The target is the antitoxin SocA-like Panacea domain-containing protein from Gammaproteobacteria.

Target sequence: MKTPALKKLQQIIAHCIAYGAMKDGKITKTKLAKLVYLIDFAKFYKFLVHKTGFEYKKLPYGPVTVEFFSVLEYMVAHGLILEEQKGIARLFSLIEEPEGTLLSTQEIELIREVAQKWCQHNTESIVDFTHEQLPWRISRDNEVIPYELITQEEPEQVY

Starting minibinder sequence: GKATEKEKKEAREIIAVLDIILSSLEDAHERANAIYVEAKEDGNKKLAKQASDAMDAIRKSFRATSAIEFANLQIVKQ

Structure prediction before any mutation:
């Protein structure tokens, strides 16, 4: 990875797979993307980190950032995670324990809490949850979803 | 209703003030968190609780201020 921000996103993705995968150790691309989104917005909610994080756009498949896909491809290409196809779904799993050197203890705890809440839920459930949140509902289609909108959610609806 | 150019200008002036407040609250939260982390390492439970309470108050203030800023942004976008 070329930048510290992208290296940090790589570590977040790895922890999301570690904590958010189903019992078979595997997680769909869509569910992984939504976990990363929820974590970035929950991080802003808890820590008010205004100038970090990636831009997320309101797209038909949910809130996404292009950096997620680039980092995920990098991780697969460099043997950091495994990708496999089952039907139309692409599944991801860890090869080794995730590295957390760029993550604070507070960040790792947040990632664990969010990912473990959703680990036994299917992809549709987490997608539906993100579509019910204020940042999604208020934002205009194909535009950036402002992080500040998460501050208007009740705590139990952040993730 | 469409906002007039005067109303949009006034909303932008309010937004500028609110941005100062939001930036100050972000700085305050970072400082309170640093106090919290050190207090936890030192076993200073009273200070850790005081810092945590301060962070909660800061987040509440941020939420209230952001809501006002959002309302003014909607005027600007009319």
């Amino acid at each position: 990875m070329k930048t510290p921000a992208l290296k940090k996103l790589q570590q977040i993705i790895a922890h999301c797979i570690a904590y958010g995968a189903m019992k078979d150790g595997k997680i769909t691309k869509t569910k992984l993307a939504k976990l990363v989104y929820l974590i970035d917005f929950a991080k802003f909610y808890k820590f008010l980190v205004h100038k970090t994080g990636f831009e997320y756009k309101k797209l038909p498949y949910g809130p996404v950032t292009v950096e997620f896909f680039s980092v995920l491809e990098y991780m697969v290409a460099h043997g950091l995670i495994l990708e496999e196809q089952k039907g139309i779904a692409r599944l991801f799993s860890l090869i080794e324990e995730p590295e957390g050197t760029l993550l604070s203890t507070q960040e790792i705890e947040l990632i664990r809490e969010v990912a473990q809440k959703w680990c036994q839920h299917n992809t549709e459930s987490i997608v539906d949850f993100t579509h019910e949140q204020l940042p999604w509902r208020i934002s205009r289609d194909n535009e950036v979803i402002p992080y500040e909108l998460i501050t208007q959610e009740e705590p139990e609806q952040v993730y | 209703g469409k906002a007039t150019e005067k109303e949009k200008k006034e909303a932008r002036e309010i937004i500028a003030v609110l941005d100062i407040i939001l930036s100050s609250l972000e700085d305050a939260h970072e400082r309170a968190n640093a106090i919290y982390v050190e207090a936890k390492e030192d076993g200073n439970k009273k200070l850790a609780k005081q810092a945590s309470d301060a962070m909660d108050a800061i987040r509440k203030s941020f939420r209230a201020t952001s809501a006002i800023e959002f309302a003014n942004l909607q005027i600007v976008k009319q």

All structures and binding outcomes described here are computed predictions, and none comes from an assay.

The first round swaps R to H at position 63, in the binder's second helix, and scores below the starting design, which remains the baseline. R63 lies against target T151 and Q152 and hydrogen bonds to the T151 backbone. The variant cannot be placed reliably on the target, perhaps because histidine lacks arginine's reach.

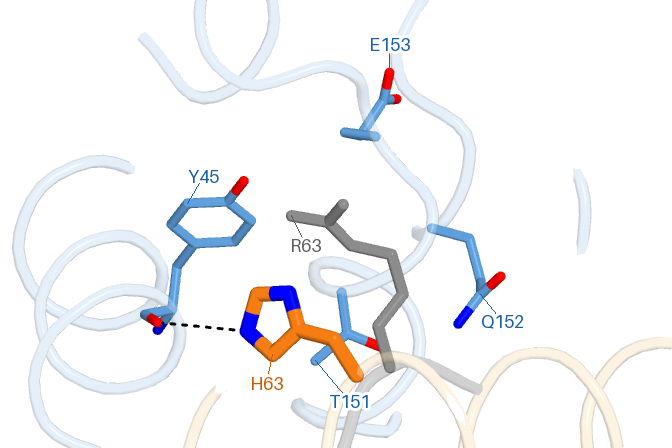
R to H at position 63, with the old side chain gray, the new one orange, and target Y45, T151, Q152 and E153 blue. The close-ups each come from a single predicted structure, whose polar contacts are dashed; the text counts only contacts that most of the models share.

Swapping I to H at position 58 also scores below the baseline. I58 only grazes target L48, and the variant has no dependable predicted placement, so the contacts do not explain the loss.

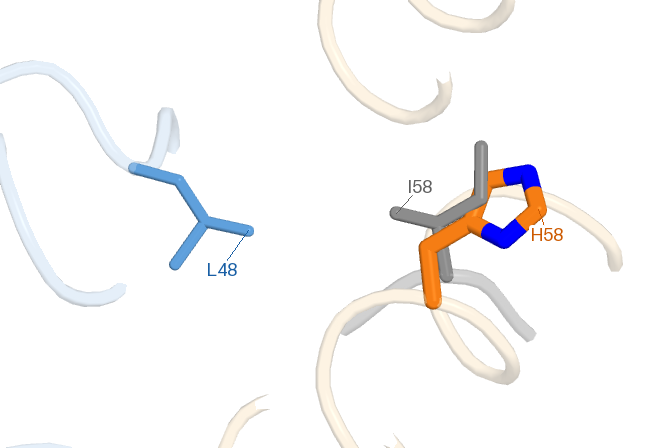
I to H at position 58, beside target L48.

In the first helix, E to F at position 26 scores below the baseline. E26 rests against target H50 and hydrogen bonds to it. How the variant sits is uncertain, but a phenylalanine side chain cannot make that bond, which may account for the drop.

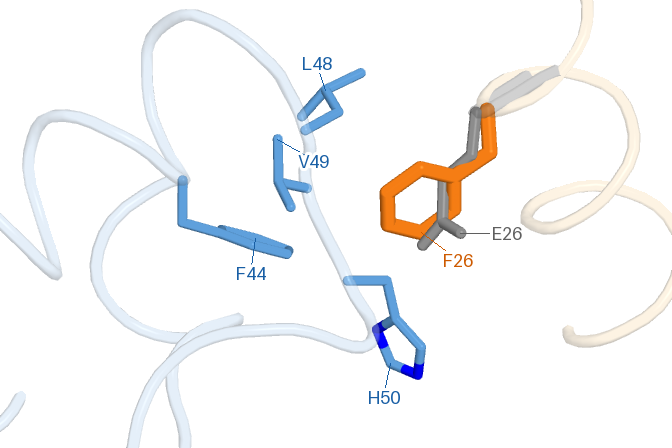
E to F at position 26, overlaid on the earlier pose, with target F44, L48, V49 and H50.

With R to V at position 59, the design scores below the baseline. R59 lies along target K46 and L48 and hydrogen bonds to the K46 backbone. No trustworthy complex emerges for the variant. Short, nonpolar valine probably gives up both the reach and the bond.

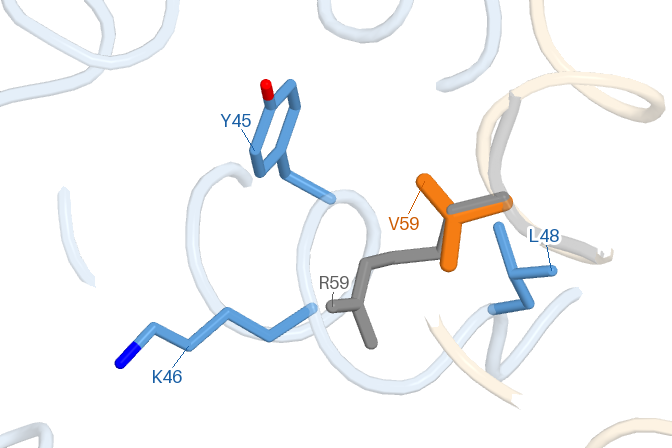
R to V at position 59, overlaid on the earlier pose, with target Y45, K46 and L48.

The next round, H to D at position 29, scores below the baseline. H29 hydrogen bonds to the backbone of target K46 while its ring leans on F47 and L48. The variant's placement is unresolved, but a small, charged carboxylate is plausibly a poor match for those greasy side chains.

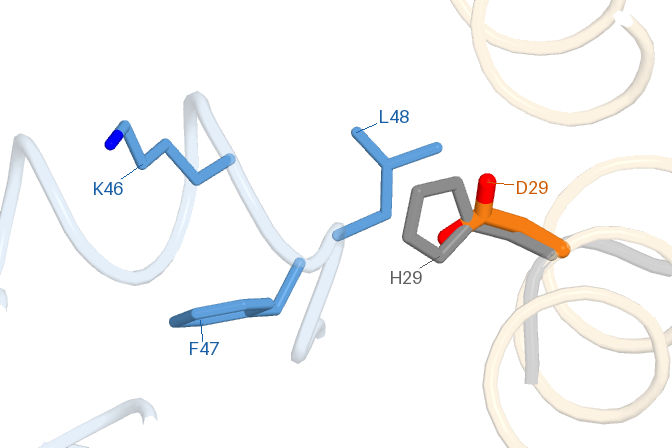
H to D at position 29, overlaid on the earlier pose, with target K46, F47 and L48.

Swapping E to Q at position 26 scores far above the baseline and is carried forward. Q26 keeps the contacts with target H50, settles against L48 and hydrogen bonds to the backbone of L48 and V49. Glutamine is about the size of glutamate, but its neutral amide can donate hydrogen bonds as well as accept them, which likely suits this loop's backbone.

Other binder residues adjust too. D27 gains a hydrogen bond to target H50, S66 gains one to target T151, and R59 shifts its packing from target K46 to Y45.

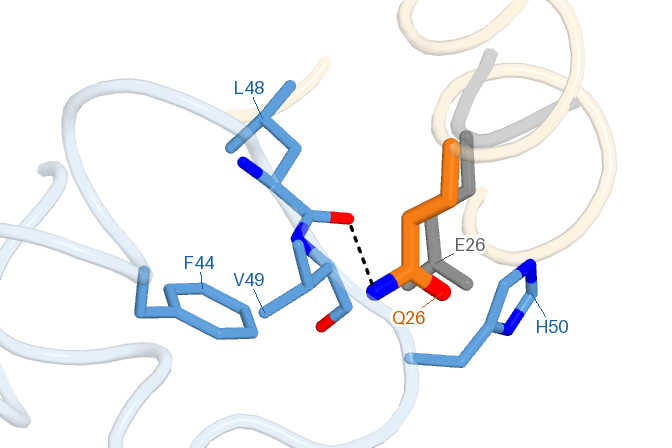
E to Q at position 26, with target F44, L48, V49 and H50.

R to D at position 63 scores far below this new baseline. Here R63 hydrogen bonds to the backbone of target Q152 and forms a salt bridge with E154. The variant finds no convincing placement. Aspartate is much shorter and reverses the charge, so it may be repelled by this acidic stretch of the target.

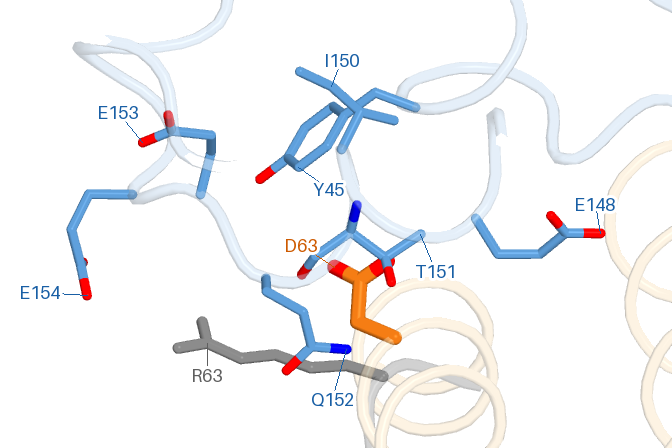
R to D at position 63, overlaid on the earlier pose, with target residues including T151, Q152, E153 and E154.

A round with F to Y at position 62 scores below the baseline. Either ring nestles among target F44, L48, E148 and T151. Elsewhere, however, hydrogen bonds disappear from binder Q26 to the target V49 backbone, from binder D27 to target H50, and from binder S66 to target T151. Accommodating the added hydroxyl may nudge the binder out of alignment.

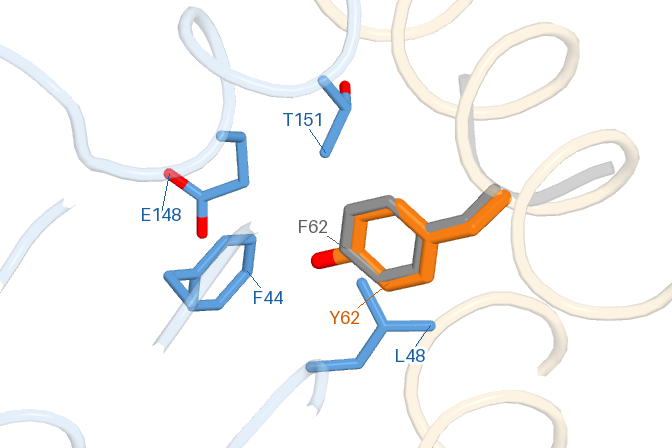
F to Y at position 62, among target F44, L48, E148 and T151.

The next round pairs F to W at position 70 with K to R at position 77. It scores above the baseline, and both swaps are kept. W70 covers target I138 and L149 as phenylalanine did, but with a broader ring. R77 preserves the salt bridge to target E143 and adds packing against R140, despite their shared positive charge. Either change could supply the gain, and this round cannot separate them.

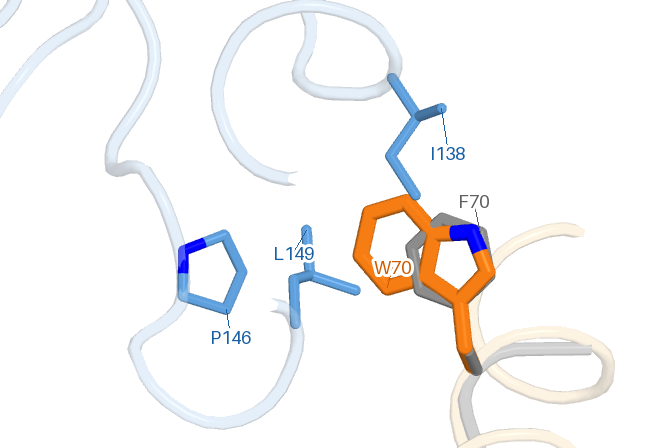
F to W at position 70, with target I138, P146 and L149.

Together, D to I at position 27 and E to K at position 69 score far below the baseline. I27 loses the hydrogen bond to target H50 and finds no lasting partner. Whereas E69 had no consistent contact, K69 hydrogen bonds to target Q152 and the T151 backbone, but the binder now sits differently. The new bonds may come at the cost of a more favorable arrangement, though neither swap can be blamed alone.

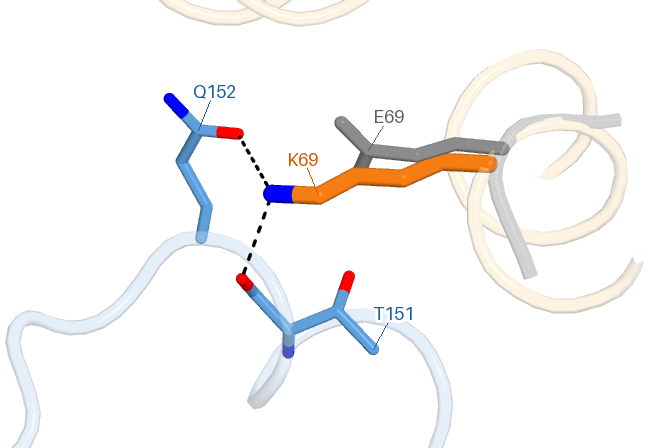
E to K at position 69, with the old binder overlaid on the new pose beside target T151 and Q152.

N to S at position 33 scores below the baseline. N33 hydrogen bonds to target Q106, which serine only brushes. Serine is also polar but is probably too short to bridge the gap.

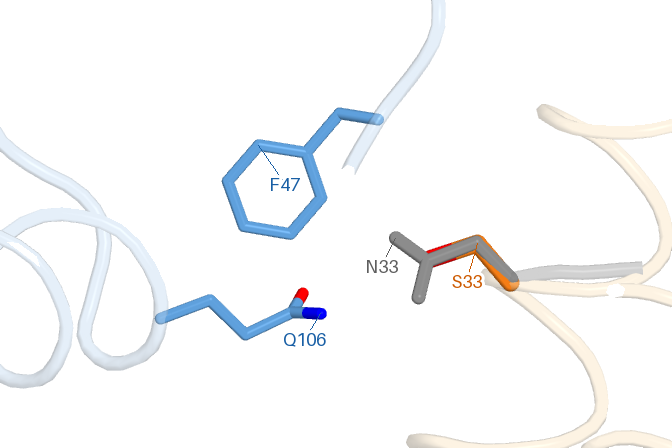
N to S at position 33, with target F47 and Q106.

With F to A at position 62, the design scores far below the baseline. Alanine still touches target L48 but loses F44, E148 and T151. Binder Q26 lets go of the target V49 backbone, binder R59 loses target Y45, and binder E69 ends up near the similarly charged target E148. Taken with the tyrosine result, this suggests that phenylalanine fills its site closely and steadies the surrounding contacts.

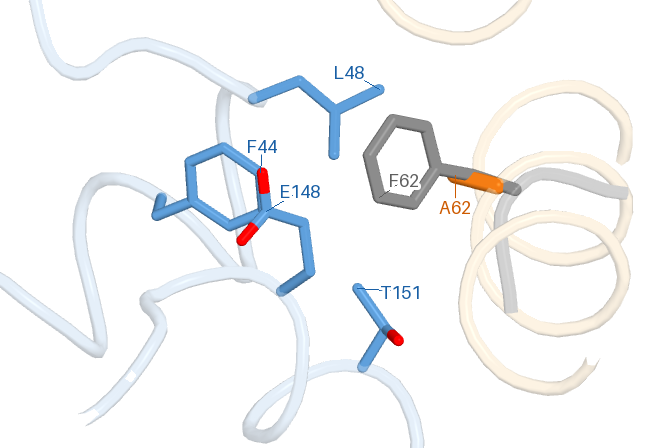
F to A at position 62, among target F44, L48, E148 and T151.

Swapping Q to W at position 26 scores far below the baseline. Q26 hydrogen bonds along the target loop from L48 to H50, while the tryptophan variant has no reliable placement. As with phenylalanine here, a bulky ring seems unable to do the work of a slim polar side chain.

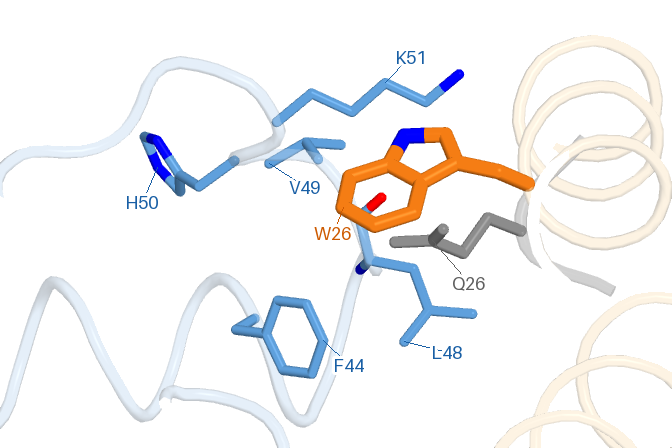
Q to W at position 26, with target F44, L48, V49, H50 and K51.

A round combining H to F at position 29 and V to H at position 37 scores below the baseline. F29 still leans on target F47 and L48 but lacks histidine's hydrogen bonds to the K46 and F47 backbone. H37 hydrogen bonds to target Q106, which valine hardly reached. Meanwhile, the backbone of binder R77 gains a bond to target R140, and binder R59 loses its hold on target Y45. The losses may outweigh the gains, but neither swap is tested alone.

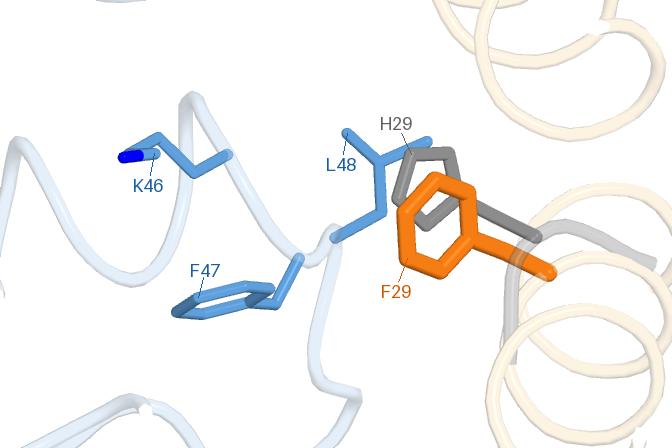
H to F at position 29, with target K46, F47 and L48.

R to T at position 63 scores below the baseline. Threonine stays against target T151 and Q152 and hydrogen bonds to the T151 backbone. Arginine's bonds with target Q152 and its salt bridge to E154 are gone, as is the bond from binder S66 to Q152. Like the histidine and aspartate results, this points to a preference for length and positive charge.

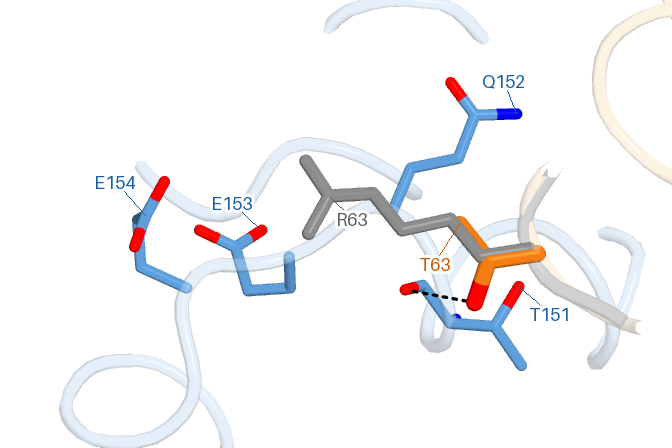
R to T at position 63, with target T151, Q152, E153 and E154.

S to Y at position 66 scores above the baseline and is kept. Serine's hydrogen bonds to target T151 and Q152 give way to a ring lying against E148 and L149. Binder R63 gains hydrogen bonds to the backbone of target T151 and E153, and binder V37 now presses on target Q106. The added packing and these adjustments probably more than repay the lost bonds.

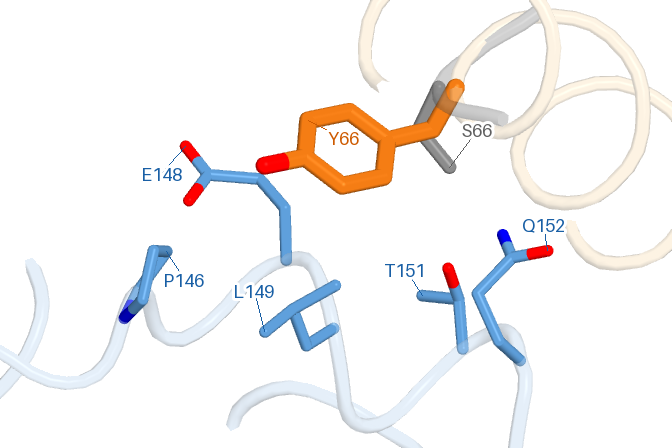
S to Y at position 66, with target P146, E148, L149, T151 and Q152.

This variant is the best of the series and scores far above the start. It carries E to Q at position 26, S to Y at position 66, F to W at position 70 and K to R at position 77, and its interface is predicted with confidence.

Final sequence: GKATEKEKKEAREIIAVLDIILSSLQDAHERANAIYVEAKEDGNKKLAKQASDAMDAIRKSFRATYAIEWANLQIVRQ

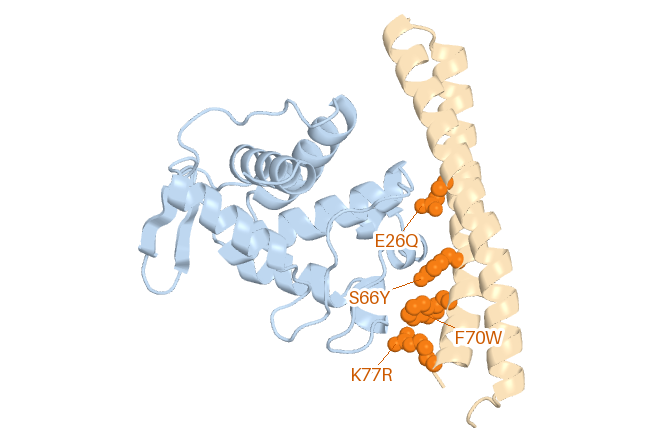
The whole final complex, with the target pale blue, the binder pale orange and the side chains that differ from the start as orange spheres.

On the binder's first helix, the predictions favor polar side chains of suitable length and shape. Q26 and H29 hydrogen bond to the target backbone from K46 to V49, D27 pairs with target H50, and N33 reaches target Q106.

On the second helix, they favor aromatic packing alongside long, positive side chains. F62 fits beside target F44 and L48, while Y66 and W70 cover the target surface around I138, E148 and L149. R59 reaches the target backbone at Y45 and K46, and R63 engages target T151 to E154. R77 pairs with target E143, though it and W70 are supported only jointly.

For predicted binding, avoid bulky rings or an acid at position 26, shorter side chains at 33, 59 and 63, and either removing the ring or adding a hydroxyl at 62. The predictions also favor keeping I58 and H29, and avoiding the combination of I27 and K69.